The target is a carrier domain-containing protein, or possibly one domain of it.

Target sequence: MGLDTVELVICIEKEFAIHIADQDAAQIFTVGQLCAYIELCQFTAHGFAVASQDSIYRRVVQILVGEFGIPAKKINRSARFIDDLGLD

Starting nanobody, numbered sequentially along the chain: QVQLQESGGGLVQAGGSLRLSCAASGTISSFTIDGWYRQAPGKQREWVAGITNNGVAKYADFVKGRFTISRDNAKNTVFLQMNSLKPEDTAVYYCNRRDLDRPGYADPWGKGTQVTVSS

Modelled complex:
């Protein structure tokens, strides 16, 4: 994991108040996979999804744009963090 | 539209095992979350386990390692292996699929399959 991906994990953990185990992070390559993982963590913590799917996606996009300078037009659920969005 | 069909329920003695299946019809999305839920008489439906399309699984605390959720993407099927069953596991078990690419549509529920654990 490069510096950008470590920073992304930290930002996501803070934003959503979750812990991302390393073994789970190793299976997350796209924006959509991250959003699915976040919702699954909400089920573990609460028994239901607290935030809507749209809310999770918008908040992830806000982090990518605001913290990493990624143009919003490049971001979609299929976008890969390294190959498409240029994170190291 | 995705349609879900649960199967594999039945009557089993405490300590026994059952394997539930949830067959889904329709298009497979890359960004789904499939879940198993259960509802006992007089109780609210509760989440049991969930799995993402790429295979990350998580479980409710009461499972305590007894159940395993898995999926077979080629068959568009999700499974719940239930071991060390207890009478309190008696419930109707439902599967549900959430498709993250298609927000705004109701997520489908299966009809449920009865699991009865005798003491």

All structures and outcomes here come from computation, not from experiment.

## Variant 1: positions 31 and 103

Next to the starting nanobody, the F31->I, P103->L variant is predicted to bind better. In CDR1, I31 keeps the contact with target G32 but gives up target Q33 and R77. In CDR3, L103 rests against target Q53, which proline only grazes. That firmer contact may help, though the two changes cannot be separated. This becomes the parent sequence.

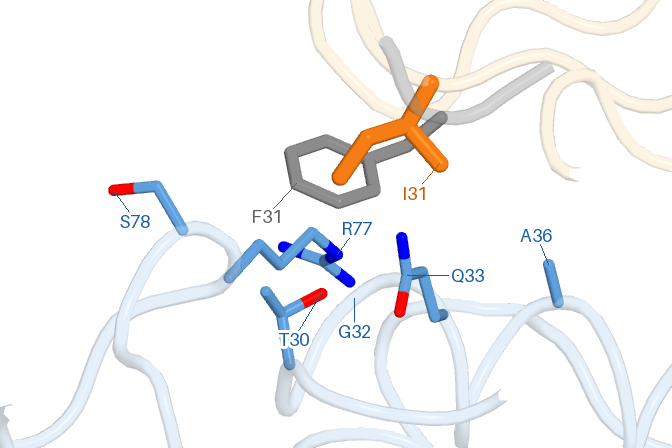
F31->I near target G32, Q33 and R77, with the old side chain gray, the new one orange and target residues blue. Throughout, dashed lines are the polar contacts of just the one model drawn; the text counts only contacts that most of the models share.

## Variant 2: positions 34, 56 and 58

With D34->N, V56->A and K58->R, the modelled binder holds the target far more loosely. In CDR2, A56 no longer reaches target Q27, and R58 keeps lysine's hydrogen bond to target Y37 but not its salt bridge to target D24. Binder L103 also loses its contact, while position 34 has no steady partner either way. Positive charge alone seems insufficient at 58.

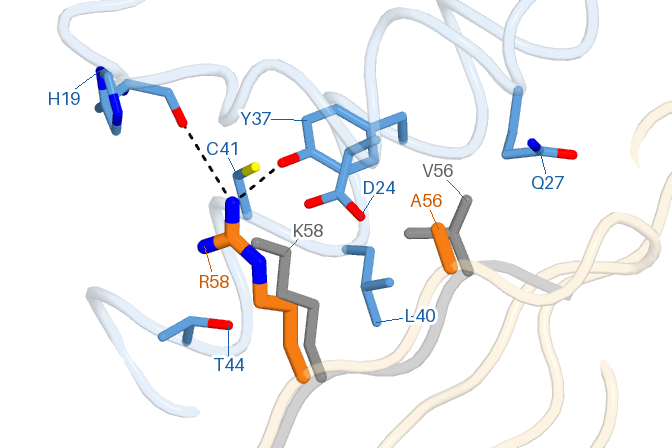
K58->R and V56->A near target D24, Q27 and Y37.

## Variant 3: positions 33 and 56

I33->K with V56->K gives a much weaker predicted binder, with no reliable placement on the target. In the parent, I33 lies against target A36, E39 and L40, and V56 against target Q27 and Y37. Partly burying a charge at either site is probably costly.

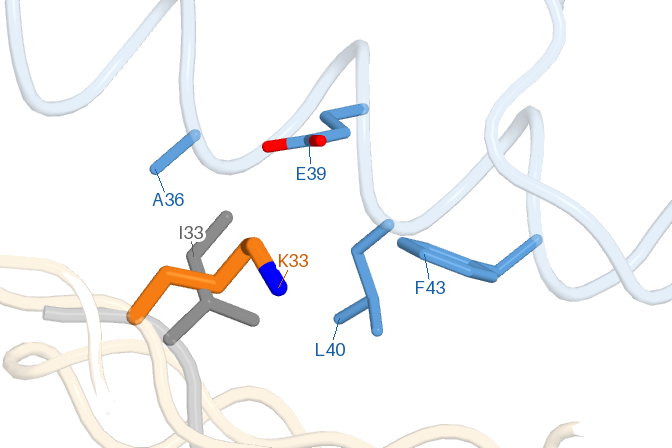
I33->K near target A36, E39 and L40.

## Variant 4: positions 51 and 103

With I51->W and L103->K in place, the binder is expected to fall far short of the parent, and its pose is uncertain. I51 only brushes target L40, so tryptophan may instead disturb the nanobody's own packing. Lysine also replaces the leucine that meets target Q53.

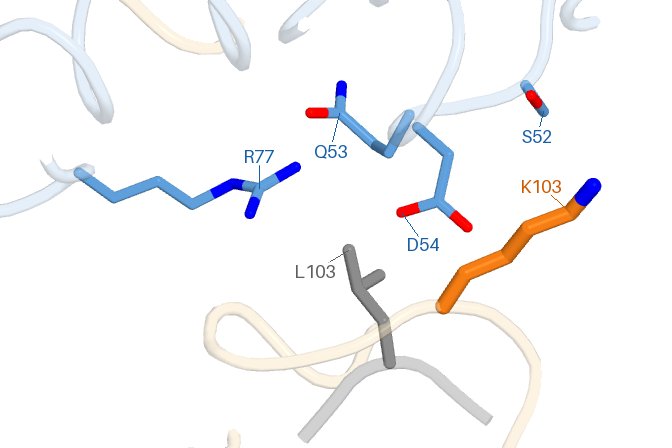
L103->K near target Q53 and D54, with the variant laid onto the parent's pose.

## Variant 5: positions 54, 58 and 98

The predicted binding of N54->V, K58->R, R98->P is judged far worse, and no dependable complex emerges. The changes replace three polar contact residues at once: N54 hydrogen-bonds to the backbone of target Q27, while K58 and R98 pair with target D24 and E39. Proline may also distort the base of CDR3.

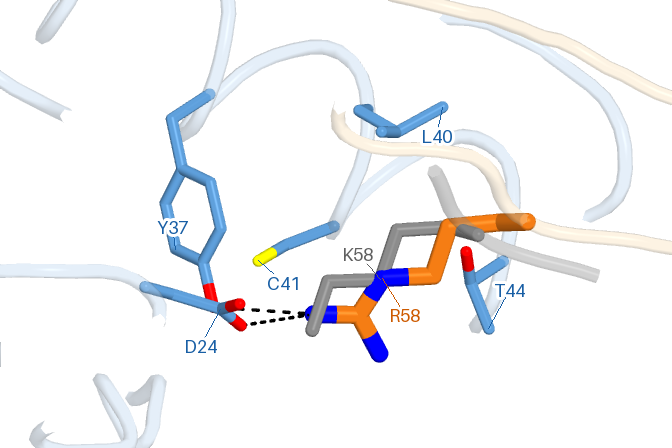
K58->R near target D24, Y37 and L40.

## Variant 6: positions 55 and 58

In silico, G55->K with K58->P should lower affinity sharply. P58 still touches target L40 but loses the salt bridge to target D24 and the hydrogen bond to target Y37. K55 finds no stable partner where glycine grazes target Q27, so the relocated lysine apparently cannot compensate.

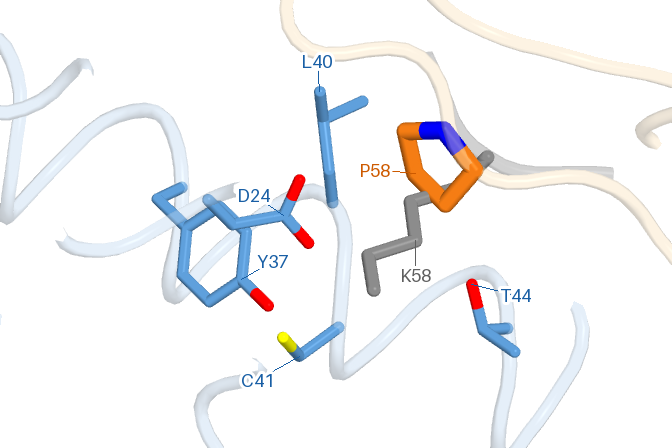
K58->P near target D24, Y37 and L40.

## Variant 7: positions 51, 52 and 54

Against the parent, the I51->L, T52->Y, N54->Y variant is predicted to bind far worse, without a trustworthy pose. The parent's small T52 fits against target A36 and L40, where a tyrosine may lack room. The neighbouring changes, one removing N54's hydrogen bond to target Q27, leave the cause open.

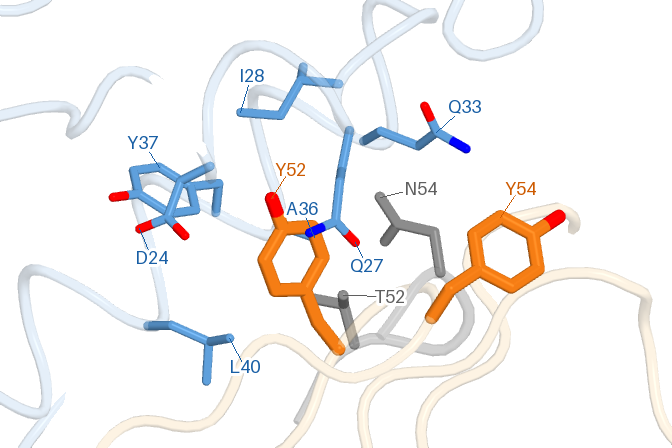
T52->Y and N54->Y near target Q27, Q33, A36 and L40.

## Variant 8: positions 50, 54 and 98

With G50->V, N54->H and R98->T, computed binding is much looser and the orientation is unresolved. G50 sits just at the edge of target L40, so valine could crowd that spot. The parent's polar links to target Q27 and E39 are altered too.

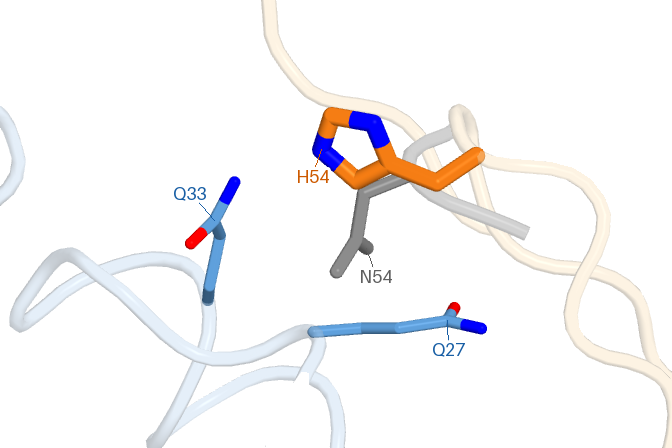
N54->H near target Q27 and Q33.

## Variant 9: positions 56, 102 and 104

V56->I, R102->K and G104->D make a stronger predicted binder. I56 keeps valine's contacts with target Q27 and Y37 and extends to target D24 and I28. Positions 102 and 104 have no steady target contact before or after, so fuller packing by the extra carbon is the likeliest explanation. All three changes enter the parent sequence.

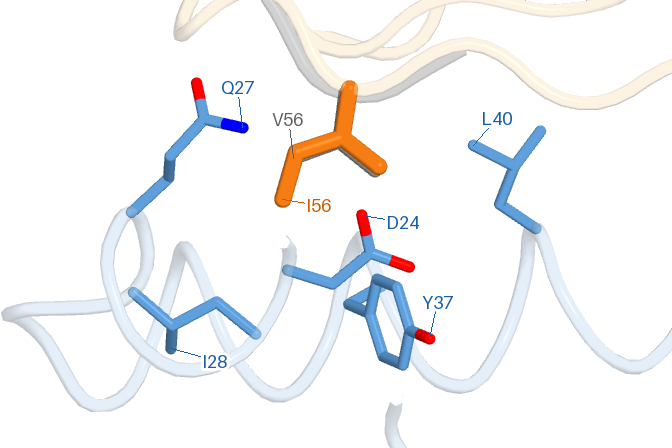
V56->I near target D24, Q27, I28 and Y37.

## Variant 10: positions 54, 59 and 98

With N54->G, Y59->T and R98->K in place, the binder is expected to roughly match the parent. K98 preserves the salt bridge to target E39, and position 59 still only skims target T44. G54 loses target Q27 and Q33, suggesting that the asparagine's hydrogen bond is dispensable here. The parent is kept.

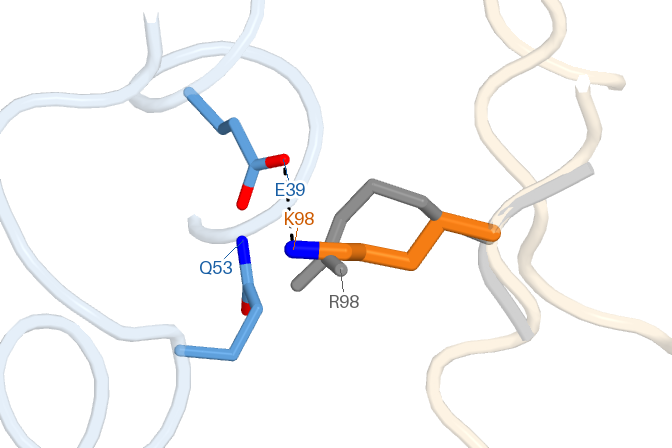
R98->K near target E39 and Q53.

## Variant 11: positions 98, 100 and 103

The modelled binding of R98->A, L100->P, L103->Q is judged about equivalent. A98 gives up the salt bridge to target E39, P100 trades target C35, A36 and Q53 for R77, and Q103 and binder I31 lose their contacts. Compensation may come from binder Y105, which now hydrogen-bonds to target E39 and leans on target F43, and from K58 reaching target C41. The parent stays.

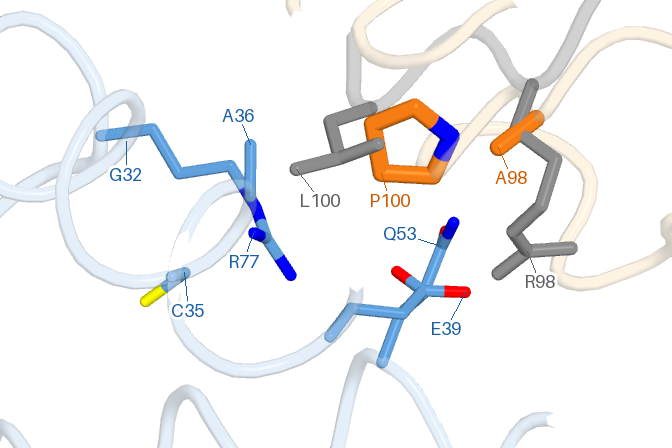
L100->P and R98->A near target A36, E39, Q53 and R77.

## Variant 12: positions 54, 56 and 59

In silico, N54->G, I56->V and Y59->F should reduce affinity greatly. V56 loses target I28, G54 loses its hydrogen bond to target Q27, and F59 stays marginal at target T44. Since variant 10 tolerates G54, the shorter residue at 56 is a suspect, but these modest losses do not fully explain the drop.

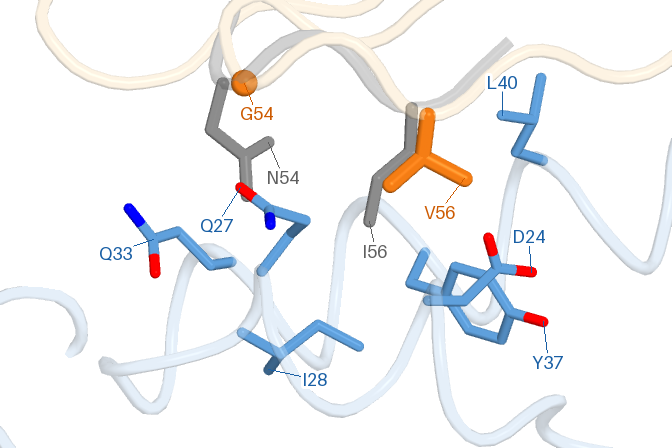
I56->V and N54->G near target Q27, I28, Q33 and Y37.

## Variant 13: positions 31 and 56

Next to the parent, the I31->Y, I56->R variant is predicted to bind far worse. Y31 adds target Q33, S78 and a hydrogen bond to the backbone of target R77. R56 forms a salt bridge with target D24 but loses target I28, and binder K58 loses its own bridge to D24. The two positive residues may compete for one acid, and added contacts, including T52 with target L40, evidently do not compensate.

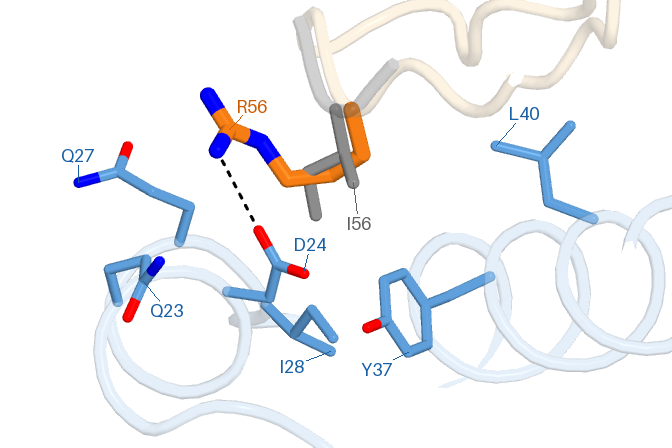
I56->R near target D24, Q27, I28 and Y37.

## Variant 14: positions 56, 57 and 58

With I56->T, A57->W and K58->E, modelled binding is far looser and no credible pose remains. Glutamate would put a negative charge beside target D24, and threonine offers less nonpolar surface to target I28 and Y37. Tryptophan adds bulk where alanine merely grazes target L40.

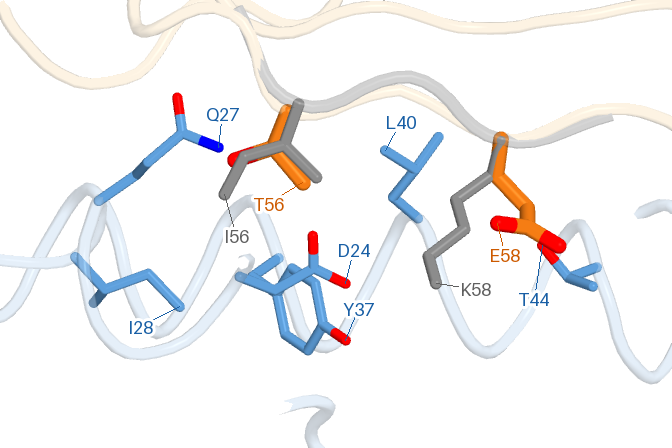
I56->T and K58->E near target D24, I28 and Y37, with the variant laid onto the parent's pose.

## Variant 15: positions 98, 100 and 103

R98->Y, L100->F and L103->F give a weaker predicted binder. Y98 leaves target E39 for Q53, F100 loses target C35, and F103 spreads onto target D54 and R77. Binder Y105 gains target F43 but not the hydrogen bond to E39 seen in variant 11, so leaving that acid without a partner may be the cost.

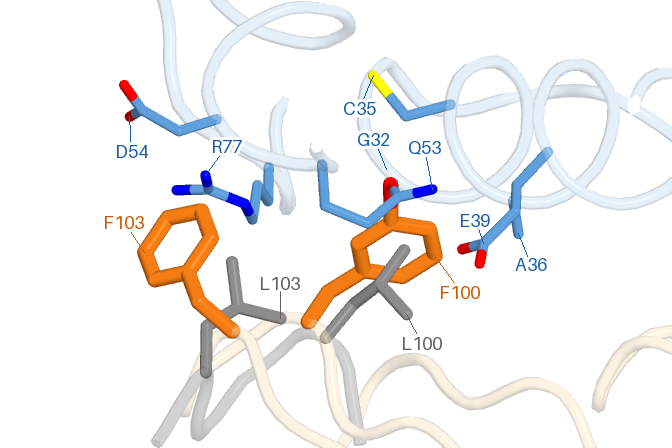
L100->F and L103->F near target C35, A36, Q53, D54 and R77.

## Variant 16: positions 54 and 103

With N54->Y and L103->Y in place, the binder is expected to perform about like the parent, which is retained. Y54 moves its backbone-directed hydrogen bond from target Q27 to Q33, while Y103 leaves target Q53 and only brushes D54. Binder I31 gains target Q33 and T52 loses target A36. This tolerance points to positions 51 and 52 as the likelier trouble in variant 7.

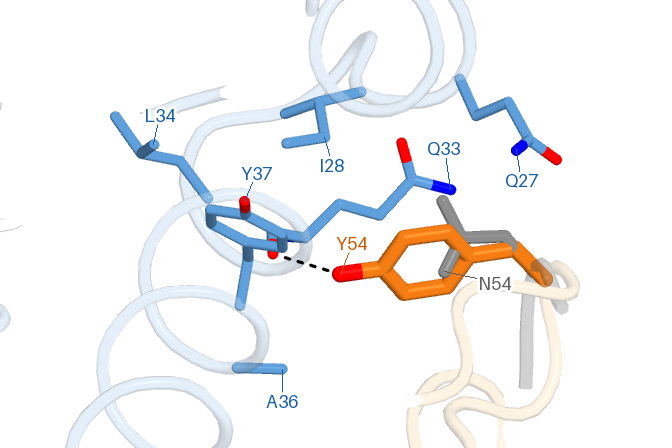
N54->Y near target Q27, Q33 and Y37.

## Variant 17: positions 51, 52 and 103

The predicted binding of I51->K, T52->K, L103->F is judged far worse, with no settled pose. Two lysines replace uncharged residues near the nonpolar target A36 and L40. They look more suspect than F103, which is compatible with a defined complex in variant 15.

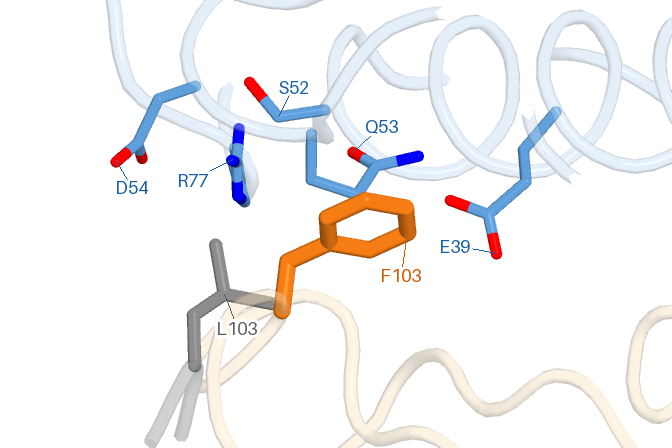
L103->F near target Q53, D54 and R77, with the variant laid onto the parent's pose.

## Variant 18: positions 28, 98 and 101

In silico, I28->P, R98->K and D101->L should raise affinity. K98 keeps the salt bridge to target E39, L101 lightly touches target R77 and S78, and binder position 28 still makes no steady contact. These contacts do not account for the gain, though altered loop shape might. All three changes are carried forward.

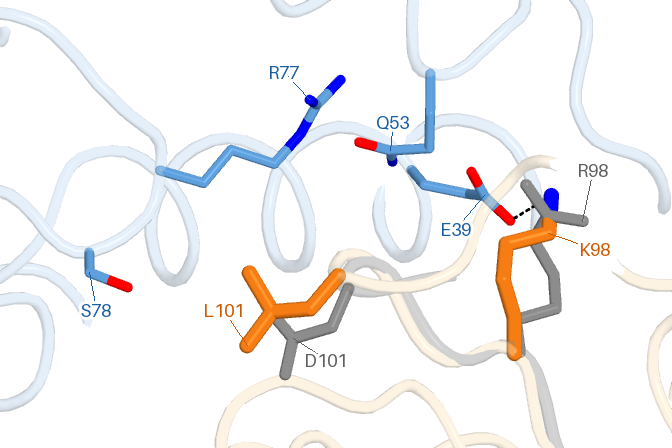
R98->K and D101->L near target E39, R77 and S78.

## The resulting design

Variant 18 is the best design overall, with a confidently modelled interface and much better predicted binding than the start. It carries I28->P, F31->I, V56->I, R98->K, D101->L, R102->K, P103->L and G104->D.

Final sequence: QVQLQESGGGLVQAGGSLRLSCAASGTPSSITIDGWYRQAPGKQREWVAGITNNGIAKYADFVKGRFTISRDNAKNTVFLQMNSLKPEDTAVYYCNRKDLLKLDYADPWGKGTQVTVSS

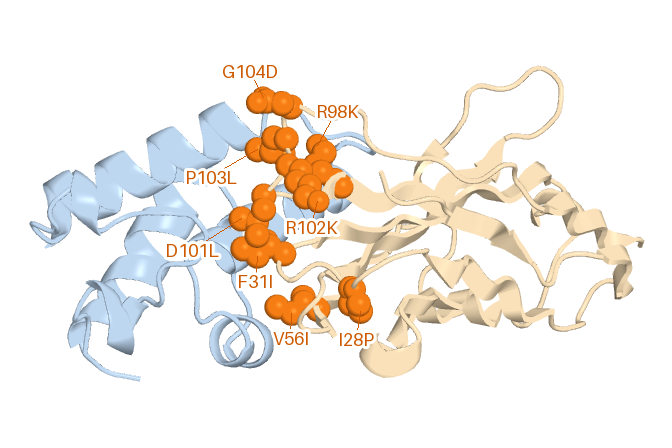
The whole final complex, with the target pale blue, the binder pale orange and side chains that differ from the start as orange spheres.

## What the predictions favor

The predictions favor compact, uncharged side chains against the target helix bearing A36, Y37 and L40: binder I33 and T52, with I56 also reaching target I28. Binder K58 pairs with target D24, and every variant that replaces it fares far worse, although always alongside other changes. The nanobody's framework Y37 and W47, never varied, cover target F43, with W47 also meeting T44.

Target E39 appears to want a polar partner, whether lysine or arginine at binder 98 or a hydrogen bond from binder Y105. Aliphatic I31, L100 and L103 complete the binder's face against target G32, C35, Q53 and R77. Binder positions 54 and 103 seem comparatively forgiving.

The modelled outcomes argue against positive charge at binder 33, 51, 52 or 56, added bulk at 50 to 52 or 57, a smaller residue at 56, and an all-aromatic set at 98, 100 and 103. Each warning rests on combined changes, so none is established for a single position.